# Fitting a nanobody to proteasome assembly chaperone 4

The starting design is a 117-residue nanobody with no settled position on its target, proteasome assembly chaperone 4 from Hymenoptera. Every structure and outcome here is computed, and none is confirmed by experiment.

Target: MDRTMAEPKNIDPELVTCSFKCHNILTIVGDIKISCQMIKMKDSYYIWVGDIVDSVMNDLSLALISDYEKVPISTKLMGSAIDSTSINMAARLATKLGKPVYISFNIKADKLSIPAIEKKLSQEISNSLALLEK

Starting nanobody: DVQLVESGGGVVQPGGSLRLSCVASGYSFPVLLFGWYRQAPGKEREKVAHIFLGGITSYADSAKGRFTISRDESKNTVYLQMNSLRPEDTAAYYCRALWVGPGSFYWGQGTLVTVSS

Here is the predicted structure of the unmutated complex.
Amino acid sequence: MDRTMAEPKNIDPELVTCSFKCHNILTIVGDIKISCQMIKMKDSYYIWVGDIVDSVMNDLSLALISDYEKVPISTKLMGSAIDSTSINMAARLATKLGKPVYISFNIKADKLSIPAIEKKLSQEISNSLALLEK
Amino acid sequence: DVQLVESGGGVVQPGGSLRLSCVASGYSFPVLLFGWYRQAPGKEREKVAHIFLGGITSYADSAKGRFTISRDESKNTVYLQMNSLRPEDTAAYYCRALWVGPGSFYWGQGTLVTVSS
Repeated sequence: MDRTMAEPKNIDPELVTCSFKCHNILTIVGDIKISCQMIKMKDSYYIWVGDIVDSVMNDLSLALISDYEKVPISTKLMGSAIDSTSINMAARLATKLGKPVYISFNIKADKLSIPAIEKKLSQEISNSLALLEK
Repeated sequence: DVQLVESGGGVVQPGGSLRLSCVASGYSFPVLLFGWYRQAPGKEREKVAHIFLGGITSYADSAKGRFTISRDESKNTVYLQMNSLRPEDTAAYYCRALWVGPGSFYWGQGTLVTVSS
């Protein structure tokens, strides 16, 4: 039996079917490779962030833009309520995109490193948004 | 309404194999996340495997190398191929799904797997 699913050498995660536009980002912060999969769905976006070597999905947040307030409304769908990283990222991206955003953030890193990782990903996601808009 | 229907459970000898299936219905939107969980009598339900719409998978340590989760988008179905089965794999296996849109999780009714000599 081969344990190659989600192996480190696999930096290009399985692509979504042709009915969805997707873009994959690989970046490095410190010693760790960070994989980010962005999927544009009909009326929303999904972003998974994790270590492709030890891929997990232990966290998921959703942000929406309220019609009345033009302010994001965020909720944690899965994972610890104490960890606010995916909530904050989802809120910022939903505001920027004007659409619902799901974010799963699964980085095993020192808490002092998380802000740098978040900043790097925010820039990479912003640079890649044109690829999802086509 | 939304339904998740598991199948493929049964009785198998140690070292044997089973393939579980779970068919999701009720929405035309894709399922964002499928999961397989299991619960042995008297124990808490535990994750076995997850598969995300984009193909990212995650496995519990007890499943790595023996179990493979996969999905067929044309049939809105998730599978769990279980190989090298052991008596401790005996449990009720449950499908779990999160659809795009409402952001709600749903559970199936479960299918029994018994591994015994």

Numbering runs sequentially along each chain, not by an antibody scheme. Residues are the nanobody's unless marked as the target's. Each variant is compared with the reference, the best design so far.

## CDR2 and its neighbours

Problem: Does G54Y, in CDR2, favour binding or disfavour it?

Solution: It is predicted to disfavour it. Tyrosine trades glycine's flexibility for a large ring, but neither version docks reliably, so contacts cannot explain the drop.

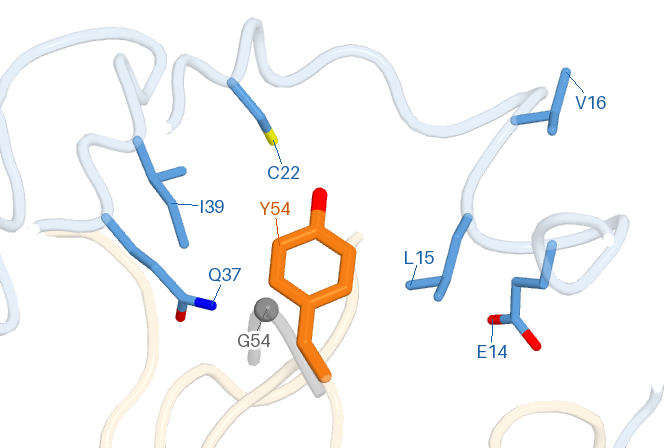
G54Y near target L15, V16, Q37 and I39, with the old side chain gray, the new one orange and target residues blue. Dashes in these pictures mark polar contacts in a single prediction; the discussion ignores those that don't recur across predictions.

Problem: Is L32W in CDR1, together with F52L, I56S and Y59L in CDR2, worth keeping?

Solution: No, predicted binding declines. One side chain grows and three shrink, the nanobody remains unplaced, and no single substitution can be blamed.

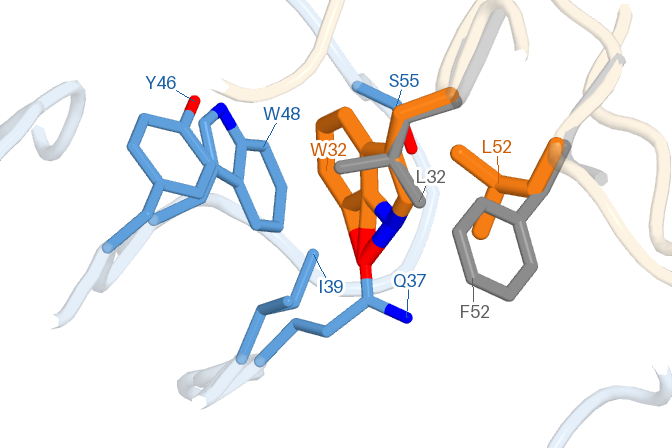
L32W and F52L near target I39, Y46 and W48, with the old binder laid onto the new pose.

Problem: Would S58N, in CDR2, be expected to raise or lower binding?

Solution: Lower it, most likely. Asparagine offers a longer polar side chain, but there is no dependable interface to interpret with either residue.

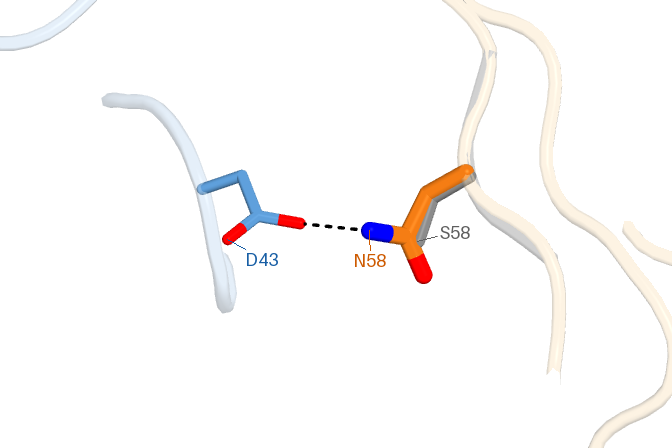
S58N near target D43, with the old binder laid onto the new pose.

## CDR3 and CDR2

Problem: With G103V, in CDR3, is binding tightened or loosened?

Solution: Tightened, by the look of the prediction. The nanobody now takes a definite position, with V103 grazing target L62 and L77. A hydrophobic side chain plausibly suits these leucines, and valine may also steady the loop. This variant becomes the reference.

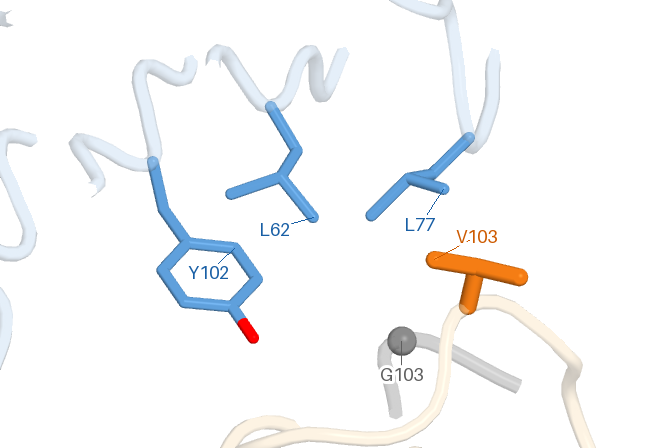
G103V with target L62, L77 and Y102.

Problem: Would S58T give this reference a firmer hold?

Solution: No, the predicted hold is far weaker. S58 rests against target V56 and M57 and hydrogen-bonds to the latter's backbone. With threonine, the docking becomes uncertain. The hydroxyl survives, so the added methyl may fit poorly in this arrangement.

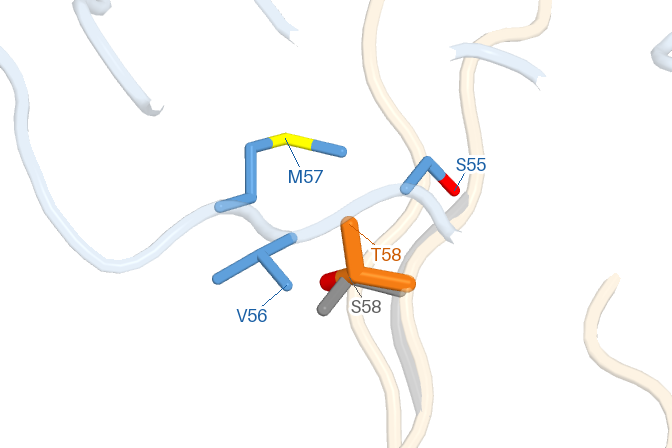
S58T with target S55, V56 and M57, the variant laid onto the earlier design's pose.

Problem: Is G55V, in CDR2, tolerated without loss of affinity?

Solution: No, much predicted affinity is lost. G55 only brushes target Q37, yet valine leaves the nanobody without a clear placement. The loop may need a backbone shape that glycine adopts easily.

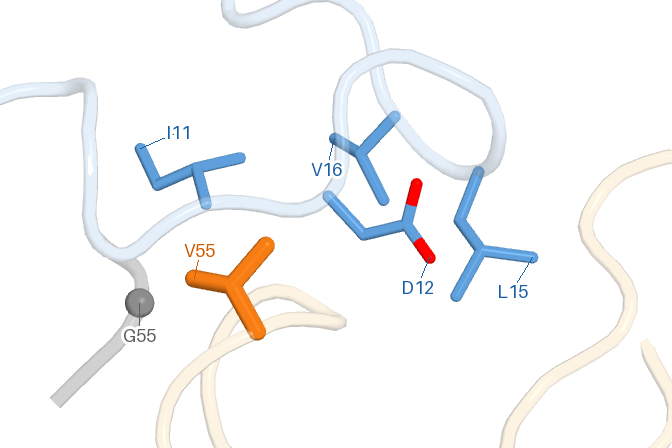
G55V near target I11, D12, L15 and V16.

Problem: Does G101P, in CDR3, favour binding or disfavour it?

Solution: The prediction strongly disfavours it. The G101 backbone hydrogen-bonds to target Y102, whereas the proline variant has no reliable position. Proline restricts the backbone and removes its amide hydrogen, either of which could disrupt that bond.

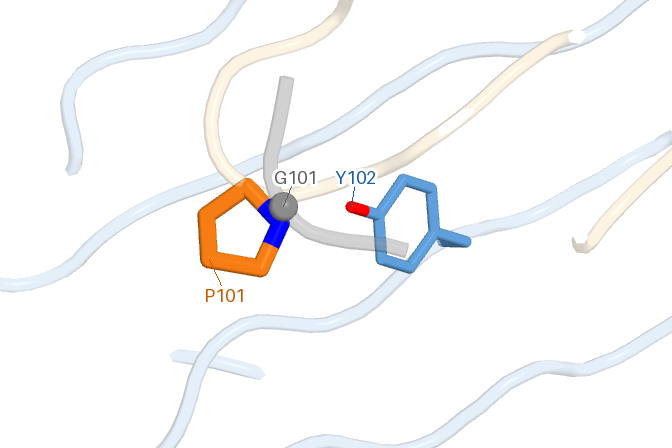
G101P with target Y102, the variant laid onto the earlier design's pose.

Problem: Is the neighbouring substitution P102S worth adopting?

Solution: Yes, predicted binding improves. P102 just skims target Y102, while S102 makes a backbone hydrogen bond to it. The nanobody also shifts, bringing F105 against target L77. Freeing the backbone from proline's ring probably helps, and this becomes the reference.

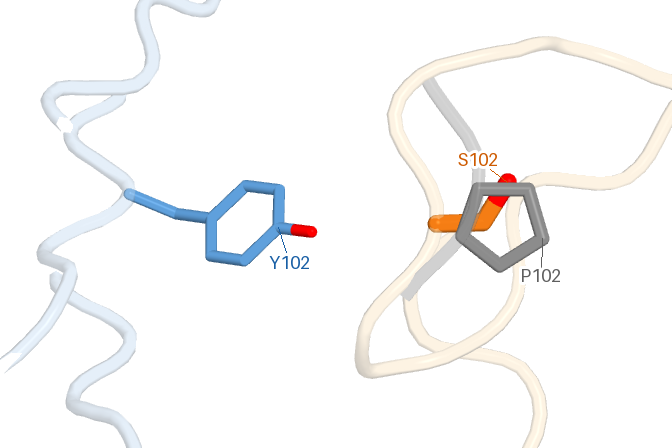
P102S with target Y102.

Problem: With S102 in place, would S58T be expected to raise or lower binding?

Solution: Lower it, and by a lot. S58 still lies against target V56 and M57 with the same hydrogen bond, and threonine again unsettles the docking. The CDR3 change apparently does not relieve the difficulty.

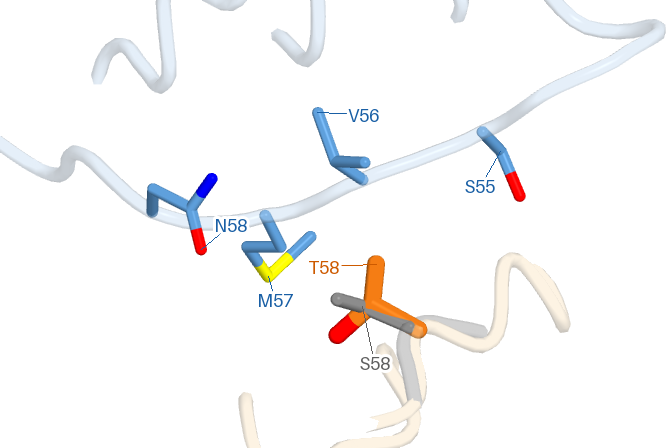
S58T with target V56, M57 and N58, the variant laid onto the earlier design's pose.

## Hydrophobic side chains across the loops

Problem: With L33A in CDR1, F52H in CDR2, and L98F and F105A in CDR3, is binding tightened or loosened?

Solution: Greatly loosened, the model suggests. In the reference, L33 meets target M57 and M78, and F52 meets target W48 and M57. L98 grazes target L60 and L77, and F105 leans on that same L77. The variant has no convincing placement. Stripping away hydrophobic surface is a plausible cause, but the four effects cannot be separated.

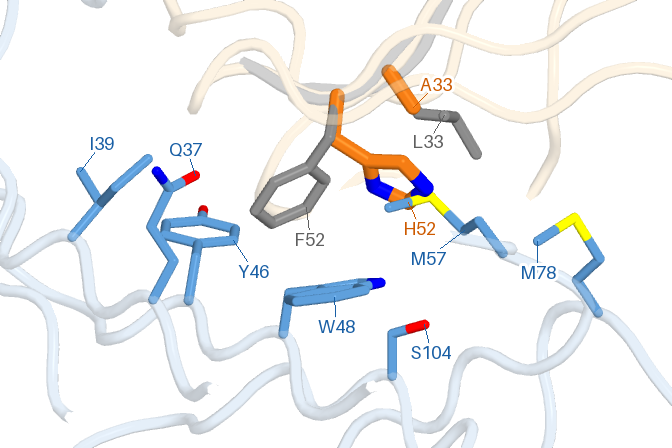
F52H and L33A near target W48, M57 and M78, the variant laid onto the earlier design's pose.

Problem: Would L98M alone give a firmer hold?

Solution: No, a weaker one is predicted. Methionine turns light contact with target L60 and L77 into closer packing on L77 alone. The nanobody shifts, and K64 gains a salt bridge to target D54, but F105 loses target L77. The new contacts apparently do not repay that rearrangement.

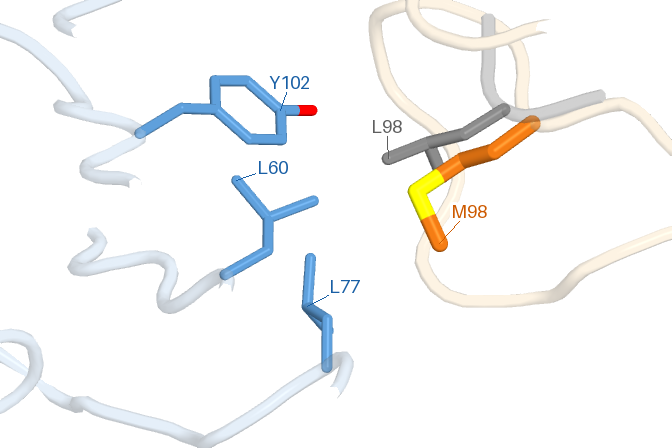
L98M with target L60, L77 and Y102.

Problem: Is F52A, in CDR2, tolerated without loss of affinity?

Solution: Yes, and predicted affinity even rises sharply. Phenylalanine touches target W48 and M57, while alanine keeps only M57. Lost contact does not itself explain a gain, but the ring may have been crowding the interface. Leucine and histidine appeared here only alongside other changes, so they neither confirm nor refute that idea. F52A joins the reference.

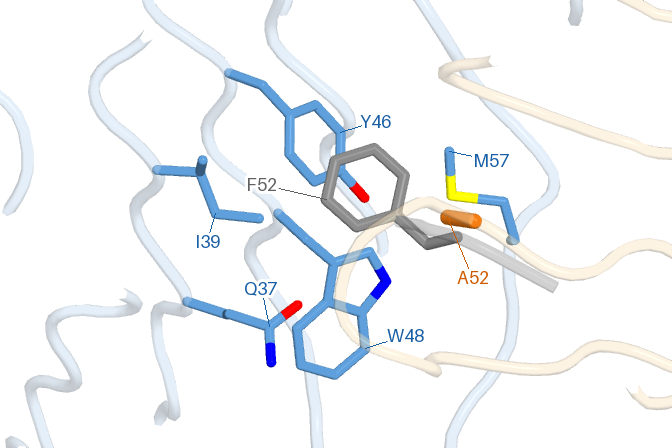
F52A with target I39, Y46, W48 and M57.

Problem: Does combining F29S in CDR1, S58T in CDR2, and W99F and V103L in CDR3 favour binding or disfavour it?

Solution: It favours it in the prediction, and all four carry forward. Position 29 has no consistent target contact either way, and position 99 still brushes target Y102. L103 lightly contacts target L62, T75 and L77, where valine reached target L62, L64 and L77. T58 retains the bond to the target M57 backbone but loses serine's packing.

Elsewhere, L32 gains target L60 and I56 gains target V56. Hydrogen bonds disappear from K47 to target N58, T57 to target S55, and S102 to target Y102. Packing may be outweighing these losses, though no substitution can take individual credit. Threonine's earlier trouble at 58 seems to depend on the surrounding sequence.

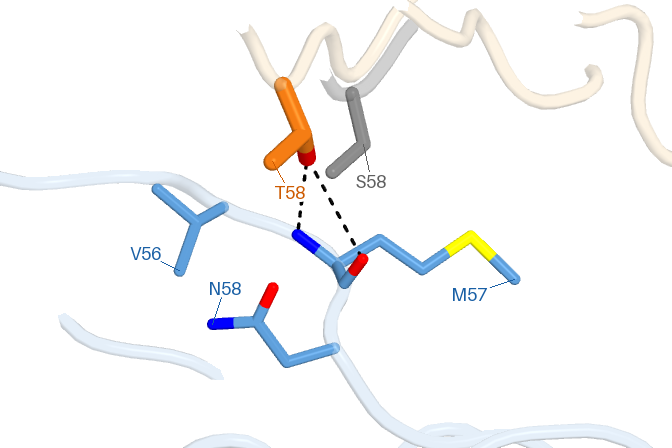
S58T with target V56, M57 and N58.

## CDR1 and CDR2 beside the target's loops

Problem: Is P30M, in CDR1, worth keeping?

Solution: Not especially, as predicted binding barely changes. Proline sits against target F20, whereas methionine only glances off target M41. One hydrophobic contact seems roughly to replace another, and the reference keeps P30.

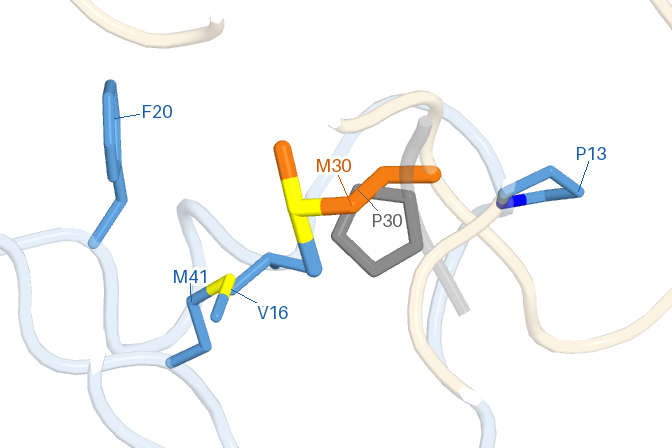
P30M with target V16, F20 and M41.

Problem: Would T58R, in CDR2, be expected to raise or lower binding?

Solution: Lower it, most likely. Arginine packs against and hydrogen-bonds to target N58, and I56 gains target M57, but the bond to the target M57 backbone is gone. A short hydroxyl side chain may anchor this spot better than a long, flexible one.

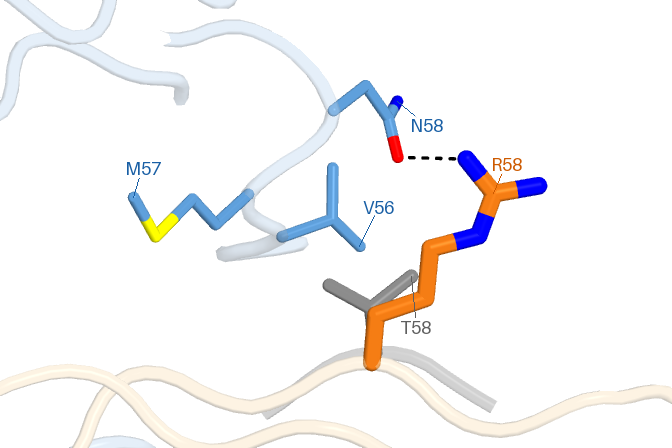
T58R with target V56, M57 and N58.

Problem: With I56L, in CDR2, is binding tightened or loosened?

Solution: Loosened, according to the model. Leucine keeps isoleucine's contacts with target W48, S55 and V56 and adds target M57. The contacts do not explain the decline, though isoleucine's branching may suit the local shape better.

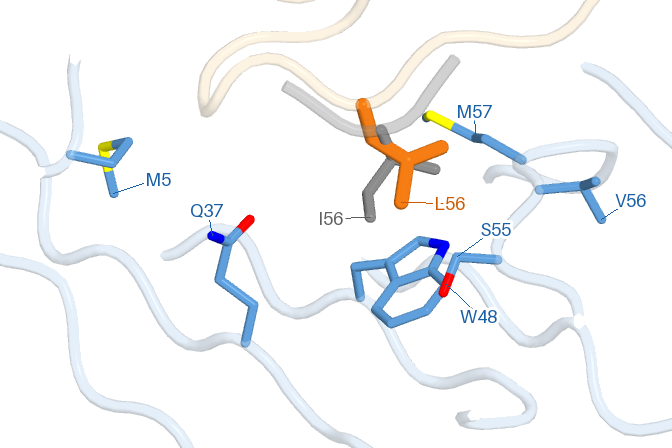
I56L with target W48, S55, V56 and M57.

## The whole interface

The best design carries F29S, F52A, S58T, W99F, P102S and G103L. It has a confidently modelled interface and is predicted to bind far better than the start.

Final nanobody: DVQLVESGGGVVQPGGSLRLSCVASGYSSPVLLFGWYRQAPGKEREKVAHIALGGITTYADSAKGRFTISRDESKNTVYLQMNSLRPEDTAAYYCRALFVGSLSFYWGQGTLVTVSS

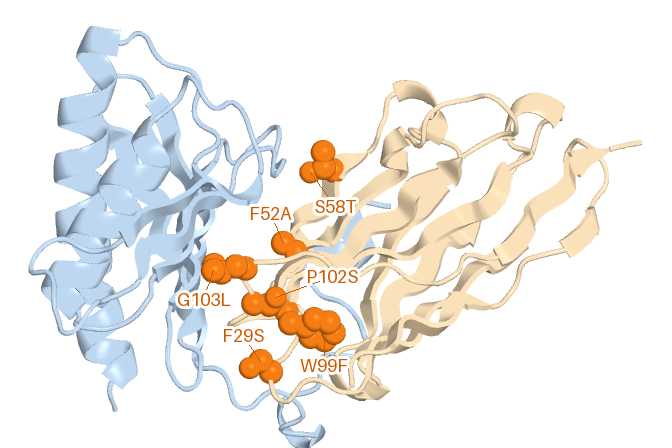
The final complex, with the target pale blue, the binder pale orange and side chains that differ from the start as orange spheres.

The predictions favour hydrophobic coverage of the target's strands and adjoining loops. L32 covers target Y46, L60 and Y102, and L33 covers target M57 and M78. P30, L53 and V100 share the patch formed by target F20, I39 and M41. Against target W48, S55 and V56, isoleucine is preferred to leucine at 56. Position 52 does best small, and 103 benefits from an aliphatic side chain near target L62 and L77.

Hydrogen bonds involving backbone atoms complete the modelled fit. H50 and T58 both bond to the target M57 backbone, while the backbones of G54 and G101 reach target Q37 and Y102 respectively. Position 58 favours a short hydroxyl side chain, with threonine accepted only in the later sequence.

The predictions argue for keeping glycine at 54, 55 and 101, and for avoiding proline at 101 or 102, phenylalanine at 52, arginine at 58 and methionine at 98. On this surface, they appear to reward a good fit more than extra contacts.